# Side-chain swaps in a minibinder against a clostridial hemerythrin domain

A phenylalanine on a target helix lies at the heart of this site, where both helices of an 82-residue minibinder meet its ring. The target is a hemerythrin domain-containing protein from Clostridia. All structures and binding effects described here are model predictions, and experiments could show otherwise.

Target sequence: MTIALLQKQHEQIHEIIQELLHVPQEKLEEKAFDISMKIGQLAGVLLFHLQSEDKFLYPNLMEHENSHIRSTAVAFTEEMGNLGEKFSAFKAKYMQPKNIKANPEKFRQDLGEIVAELKNRIEREEMELYPLLGK

Starting binder: DRKKFKEFQKMAKLALKRFEKNMKENVANYIDDLKDQEDDSGDDDRERDIDYFERRYRRAIRFMRRFYKNIIRFLFEEFNRA

Co-folded model of the target and the binder:
């Protein structure tokens, strides 16, 4: 139940990311408001995903009898703090459409960087973190 | 677990309410920025643009409502699976 719920949320995150990446470079200025709204949606889904993990995943792993599982869970939470700071900076800047319009090329670069980090984190959650819940 | 399902429902409702508030504020700020940058294009063009952006805001809210509703439905179906 918990893993399936979290994976469903990952599917939604991937979908929003793909919609953002598919905006053509030459359309970024024209669509800056729509992009900002989509970034807000991504932020909302990501926040709810983290809340779901804090509520239904991490308590079990942090109190697990196996010390390796506990330390793995701690490492994942520490990494998420750093990624959360990077995403917050990205969101703060690009929830303002004027910042996309002012430098669309910089926006595209920044989007590519944060997306790569998000995708890597999601993959590691599914391959390394989530399988620990049943042990 | 029925307690976890009800907690999740409450969490999702609060998250949606917070999302609506934050997005409404962001749209309002964007509209204020448009008013400060007004060109000689006239009030009718600006009012049409504002109406367009408010419609896109409502679309974003409907997306997030659907997201939370689908998650809650998925969890409810898993909880009641025979």
């Amino acid at each position: 139940m918990t893993i399936a719920l979290l994976q469903k949320q990952h599917e939604q995150i991937h979908e929003i990311i793909q919609e953002l990446l598919h905006v053509p470079q030459e359309k970024l200025e024209e669509k800056a408001f729509d992009i900002s709204m989509k970034i807000g949606q991504l932020a909302g889904v990501l926040l709810f995903h983290l809340q779901s993990e804090d509520k239904f995943l991490y308590p079990n792993l942090m109190e697990h009898e196996n010390s390796h599982i506990r330390s793995t869970a701690v490492a994942f939470t520490e990494e998420m703090g750093n990624l959360g700071e990077k995403f917050s900076a990205f969101k703060a800047k690009y929830m303002q459409p004027k910042n996309i319009k002012a430098n669309p090329e910089k926006f595209r670069q920044d989007l590519g960087e944060i997306v790569a980090e998000l995708k890597n984190r999601i993959e590691r959650e599914e391959m390394e973190l989530y399988p620990l819940l049943g042990k | 677990d029925r307690k976890k399902f009800k907690e999740f429902q409450k969490m999702a409702k609060l998250a949606l309410k917070r999302f609506e508030k934050n997005m409404k504020e962001n749209v309002a700020n964007y509209i204020d920025d448009l008013k400060d940058q007004e060109d000689d294009s006239g009030d009718d063009d600006r009012e049409r643009d504002i109406d367009y952006f408010e419609r896109r805001y409502r679309r974003a809210i409907r997306f997030m409502r659907r997201f939370y509703k689908n998650i809650i439905r998925f969890l409810f179906e898993e909880f009641n699976r025979a």

That phenylalanine is target F48. Toward one end of the site lie target L5, K55 and F56, and toward the other lie F33, D34, M37 and M95. Each mutant is made from and compared with the running best, initially the starting binder.

(1) With N26→T in helix 1 and I71→V in helix 2, predicted affinity is about the same. T26 keeps target M95 and adds M37, while the shorter V71 leaves target K8 and only grazes L5. The swaps may offset each other, and neither is kept.

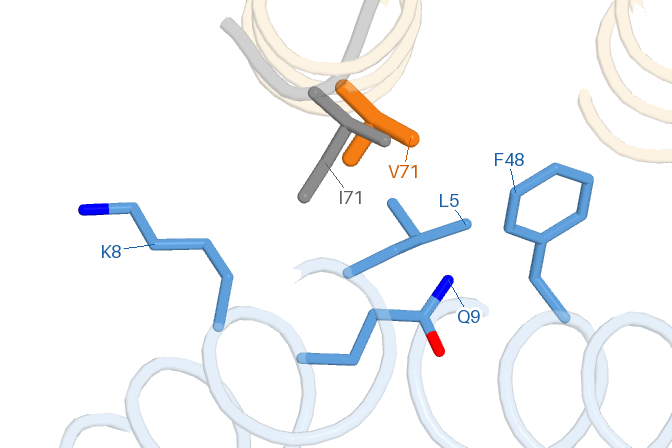
I71→V beside target L5, K8, Q9 and F48, with the old side chain gray, the new one orange and target residues blue. Each close-up shows one of several predicted models, with close polar atoms joined by dashes; only those that persist from model to model count as bonds in the text.

(2) Computed binding goes down with Y30→D in helix 1. The tyrosine rests on target F33 and P97 and hydrogen-bonds to K101. Aspartate stays against F33 and P97 but loses the bond, and its charge probably suits these nonpolar neighbours poorly.

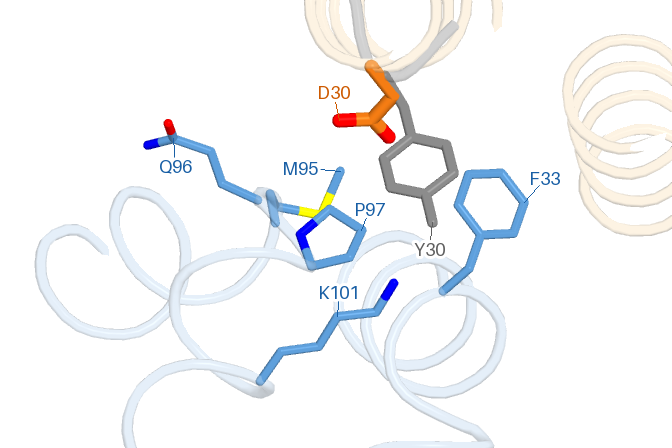
Y30→D with target F33, M95, P97 and K101.

(3) Predicted affinity is lower for M11→R with R18→Y, both in helix 1. Binder M11 lies across target F48, Q51 and S52, whereas arginine merely brushes Q51. Y18 finds no steady partner, and binder F8 slips off target L5 and F48. A charge replacing nonpolar cover on F48 is a plausible cause, though this pair cannot establish it.

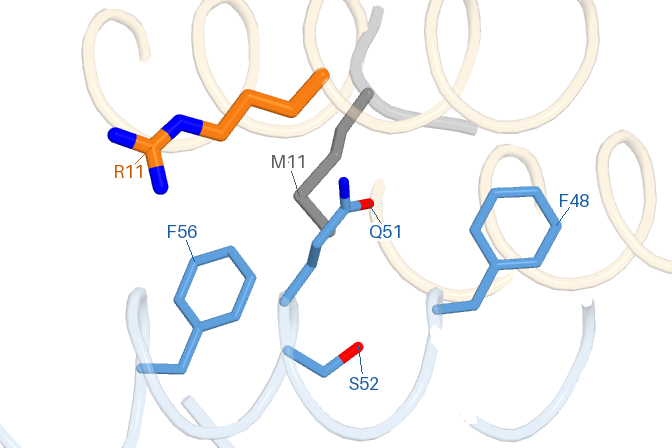
M11→R with target F48, Q51, S52 and F56.

(4) Combining N26→I with A60→D in helix 2 leaves computed binding level. I26 extends from target M95 to F33, S36 and M37, and D60 adds a hydrogen bond to target Q41. Losses elsewhere, including binder F63 against target I16, may cancel these gains.

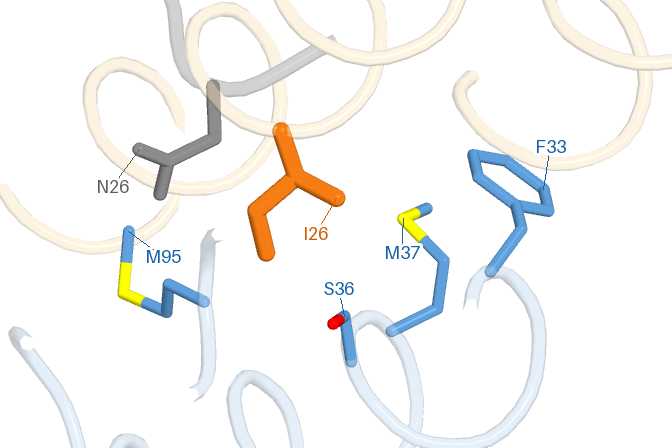
N26→I among target F33, S36, M37 and M95.

(5) E7→Y in helix 1 and F53→L in helix 2 make little difference to predicted affinity. Y7 trades a salt bridge with target K55 for packing against K55 and F56. L53 still meets target F33, suggesting that this contact needs no aromatic partner.

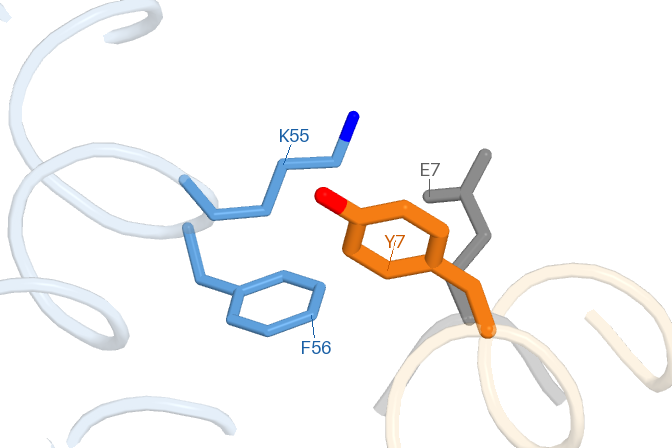
E7→Y beside target K55 and F56.

(6) Computed binding holds steady with M23→F and Y30→N in helix 1. F23 keeps target M37 and G40 and adds M95. N30 gives up target F33 and K101 but hydrogen-bonds to the M95 backbone. Binder Y30 therefore seems replaceable, at least by a neutral residue accompanied by F23.

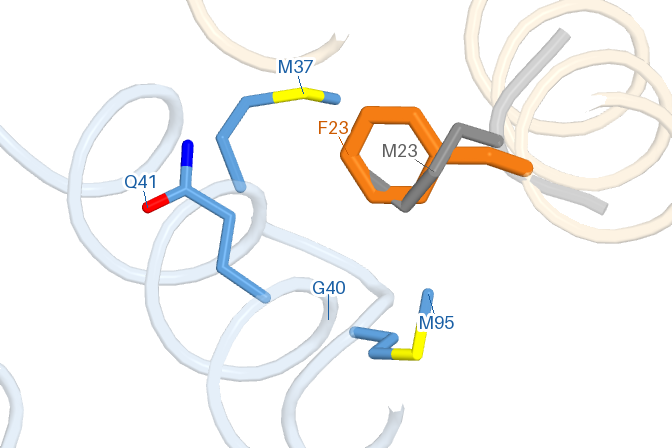
M23→F with target M37, G40, Q41 and M95.

(7) M11→K alone lowers predicted affinity. Lysine retains target Q51 but loses F48 and S52, and binder F8 again leaves target L5 and F48. The resemblance to mutant 3 suggests that a positive charge here disrupts nonpolar packing around F48.

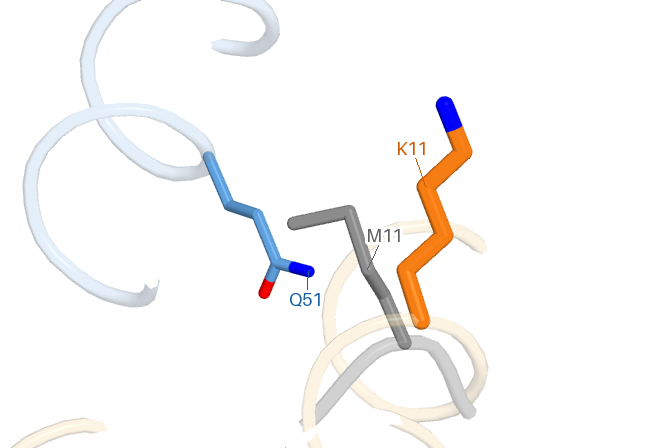
M11→K near target Q51, with the old binder laid onto the new pose.

(8) With R56→H in helix 2, computed binding goes down. Arginine leans on target F33 and forms a salt bridge with D34. Histidine touches both, but a hydrogen bond replaces the bridge, and binder M23 loses target G40. Either change could contribute.

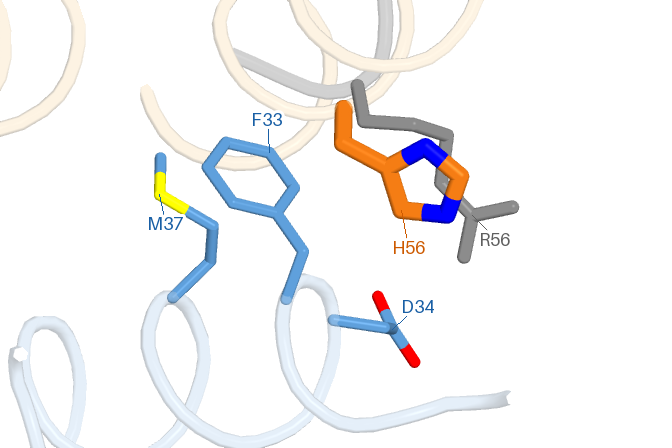
R56→H with target F33, D34 and M37.

(9) R56→T leaves predicted affinity essentially unchanged. Threonine also exchanges the salt bridge for a hydrogen bond to target D34, while touching F33 and M37. Loss of the bridge alone thus cannot explain mutant 8, and the added M37 contact may compensate here.

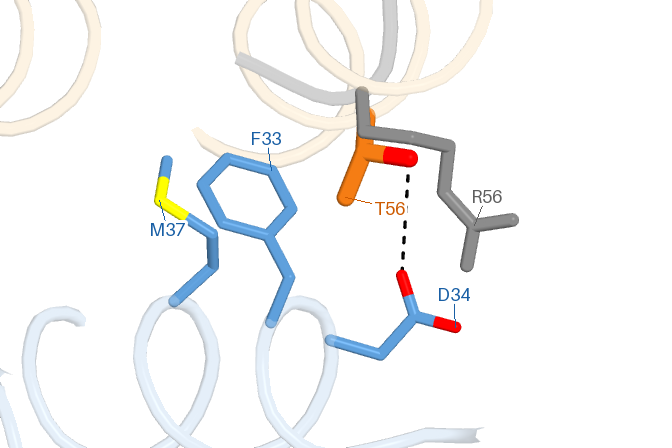
R56→T with target F33, D34 and M37.

(10) The helix 2 pair F67→W and I71→L gives similar computed binding. W67 preserves the packing against target Q12, V45 and F48 and adds a hydrogen bond to Q12. L71 shifts from target L5 and K8 to F48, and binder E7 loses its salt bridge, perhaps offsetting the new bond.

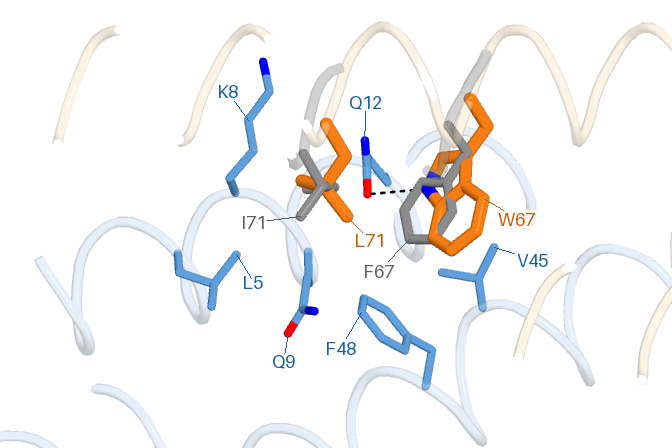
F67→W and I71→L with target L5, K8, Q12, V45 and F48.

(11) When R56→H is paired with A60→Y, predicted affinity stays about level. H56 scarcely reaches target F33 and D34, but Y60 spreads over M37, K38 and Q41 and hydrogen-bonds to the D34 backbone. Comparison with mutant 8 suggests that the tyrosine makes up for the histidine. The starting binder remains the running best.

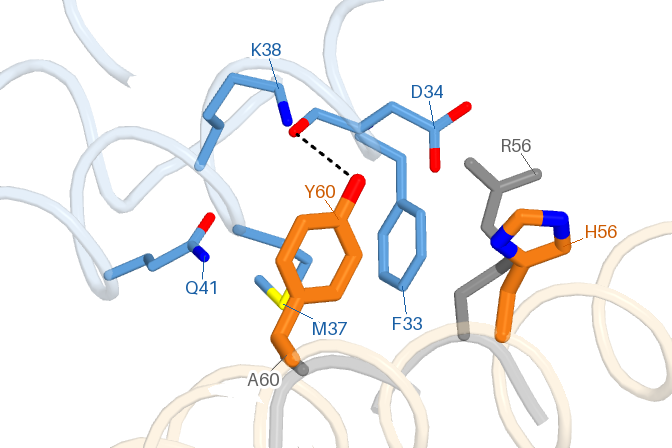
A60→Y and R56→H with target F33, D34, M37, K38 and Q41.

(12) With F8→M in helix 1 and Y68→L in helix 2, computed binding goes up sharply. Both keep their partners: M8 meets target L5, F48 and F56, and L68 meets F48. Binder M11 gains target K55 and F56 and binder F19 gains target G44, although binder A12, A60 and M64 lose contacts. Slimmer nonpolar side chains may let the helices settle better around F48, but neither swap is tested alone. This mutant becomes the running best, and both swaps carry forward.

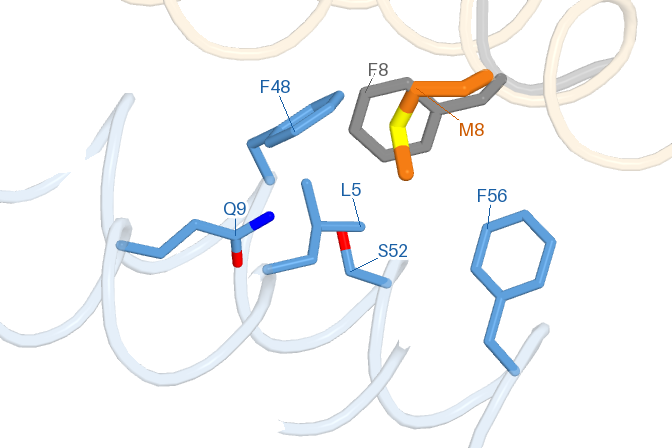
F8→M among target L5, Q9, F48, S52 and F56.

(13) M11→I with F74→E in helix 2 brings no clear change in predicted affinity, and neither is kept. I11 loses target S52, K55 and F56 but, unlike lysine or arginine, stays on F48, which may be why it is tolerated. E74 leaves target A4 and forms a salt bridge with target K8.

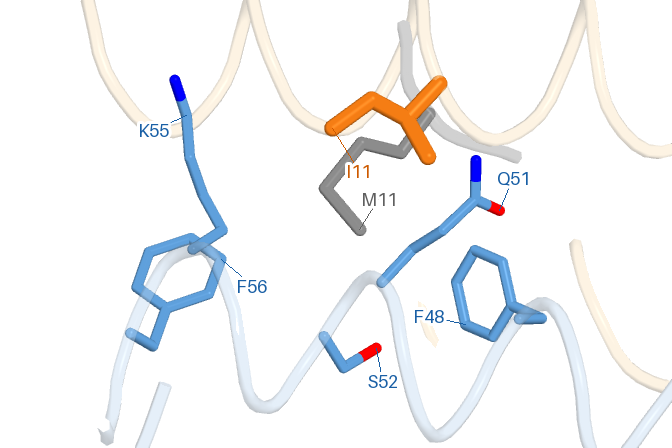
M11→I with target F48, Q51, S52, K55 and F56.

(14) For F53→A alone, predicted affinity is higher. Alanine still touches target F33, while binder Y52 gains target D34 and binder R56 gains target M37, despite approaching the positive K38. Removing the ring plausibly lets helix 2 sit closer, which the larger leucine of mutant 5 may not allow. The swap joins the running best.

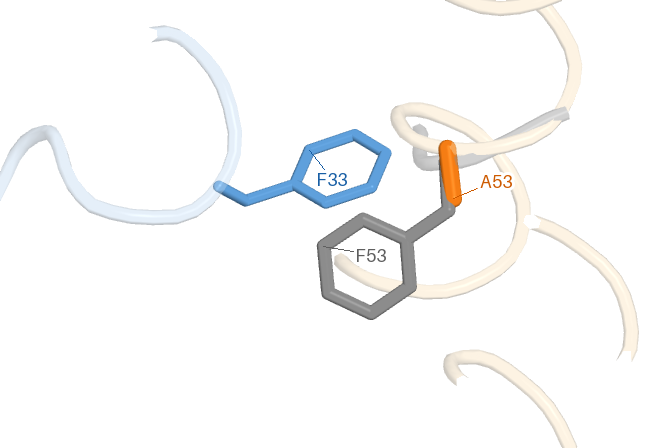
F53→A beside target F33.

(15) N26→I with R56→K leaves computed binding much as it is. I26 again widens its packing but gives up a hydrogen bond to the backbone of target M95. K56 keeps the salt bridge to target D34 while losing M37 and Q41. These trades appear to balance, and the running best stands.

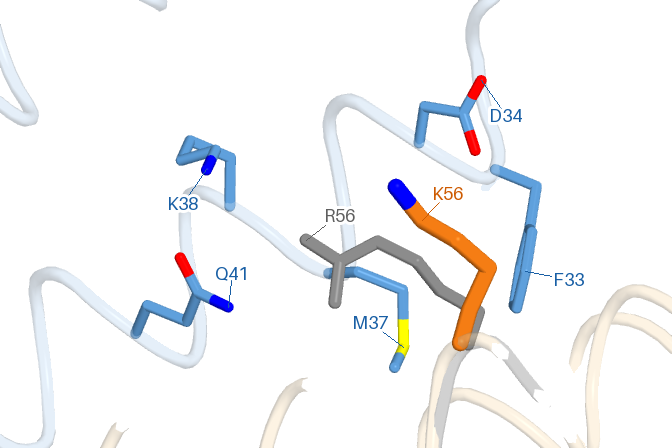
R56→K with target F33, D34, M37, K38 and Q41.

(16) After M8→F and the helix 2 swap Y57→F, predicted affinity is comparable, and neither is kept. F8 meets the same target residues as M8, though binder M11 loses target K55 and F56. Position 57 only skims target M37 either way. The result hints that Y68→L matters more in mutant 12, but the other differences leave this uncertain.

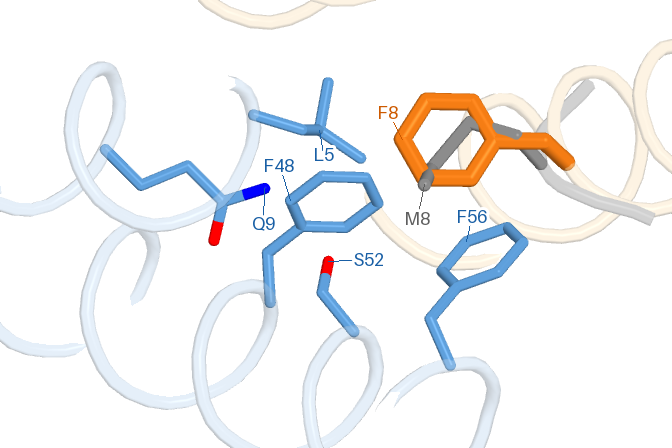
M8→F among target L5, Q9, F48, S52 and F56.

The best design overall is mutant 14, carrying F8→M, F53→A and Y68→L. Its predicted affinity is far higher than that of the starting binder, and its interface is modelled with confidence.

Final binder: DRKKFKEMQKMAKLALKRFEKNMKENVANYIDDLKDQEDDSGDDDRERDIDYAERRYRRAIRFMRRFLKNIIRFLFEEFNRA

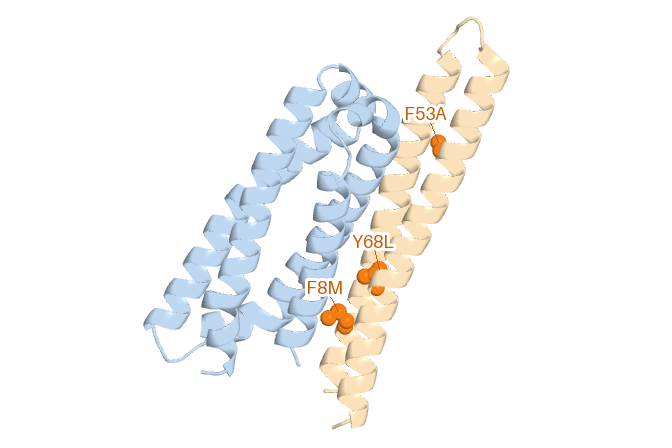
The final complex, with the target pale blue, the binder pale orange and side chains that differ from the start as orange spheres.

The predictions favor a nonpolar enclosure for target F48, built from binder positions 8, 11, 15, 67 and 68. Methionine at 8 with leucine at 68 gives the largest computed gain, although phenylalanine at 8 also appears acceptable. Position 11 suits methionine or isoleucine, and 67 accommodates a large aromatic ring.

Around target F33 and D34, the predictions favor a small alanine at binder position 53, with arginine at 56 reaching D34. Threonine is tolerated at 56, as is lysine alongside I26. The swaps to avoid are a positive charge at 11, aspartate at 30, and histidine at 56 without tyrosine at 60. Extra hydrogen bonds or wider contacts do not reliably raise predicted affinity, and both gains here come from replacing aromatic residues with smaller nonpolar ones.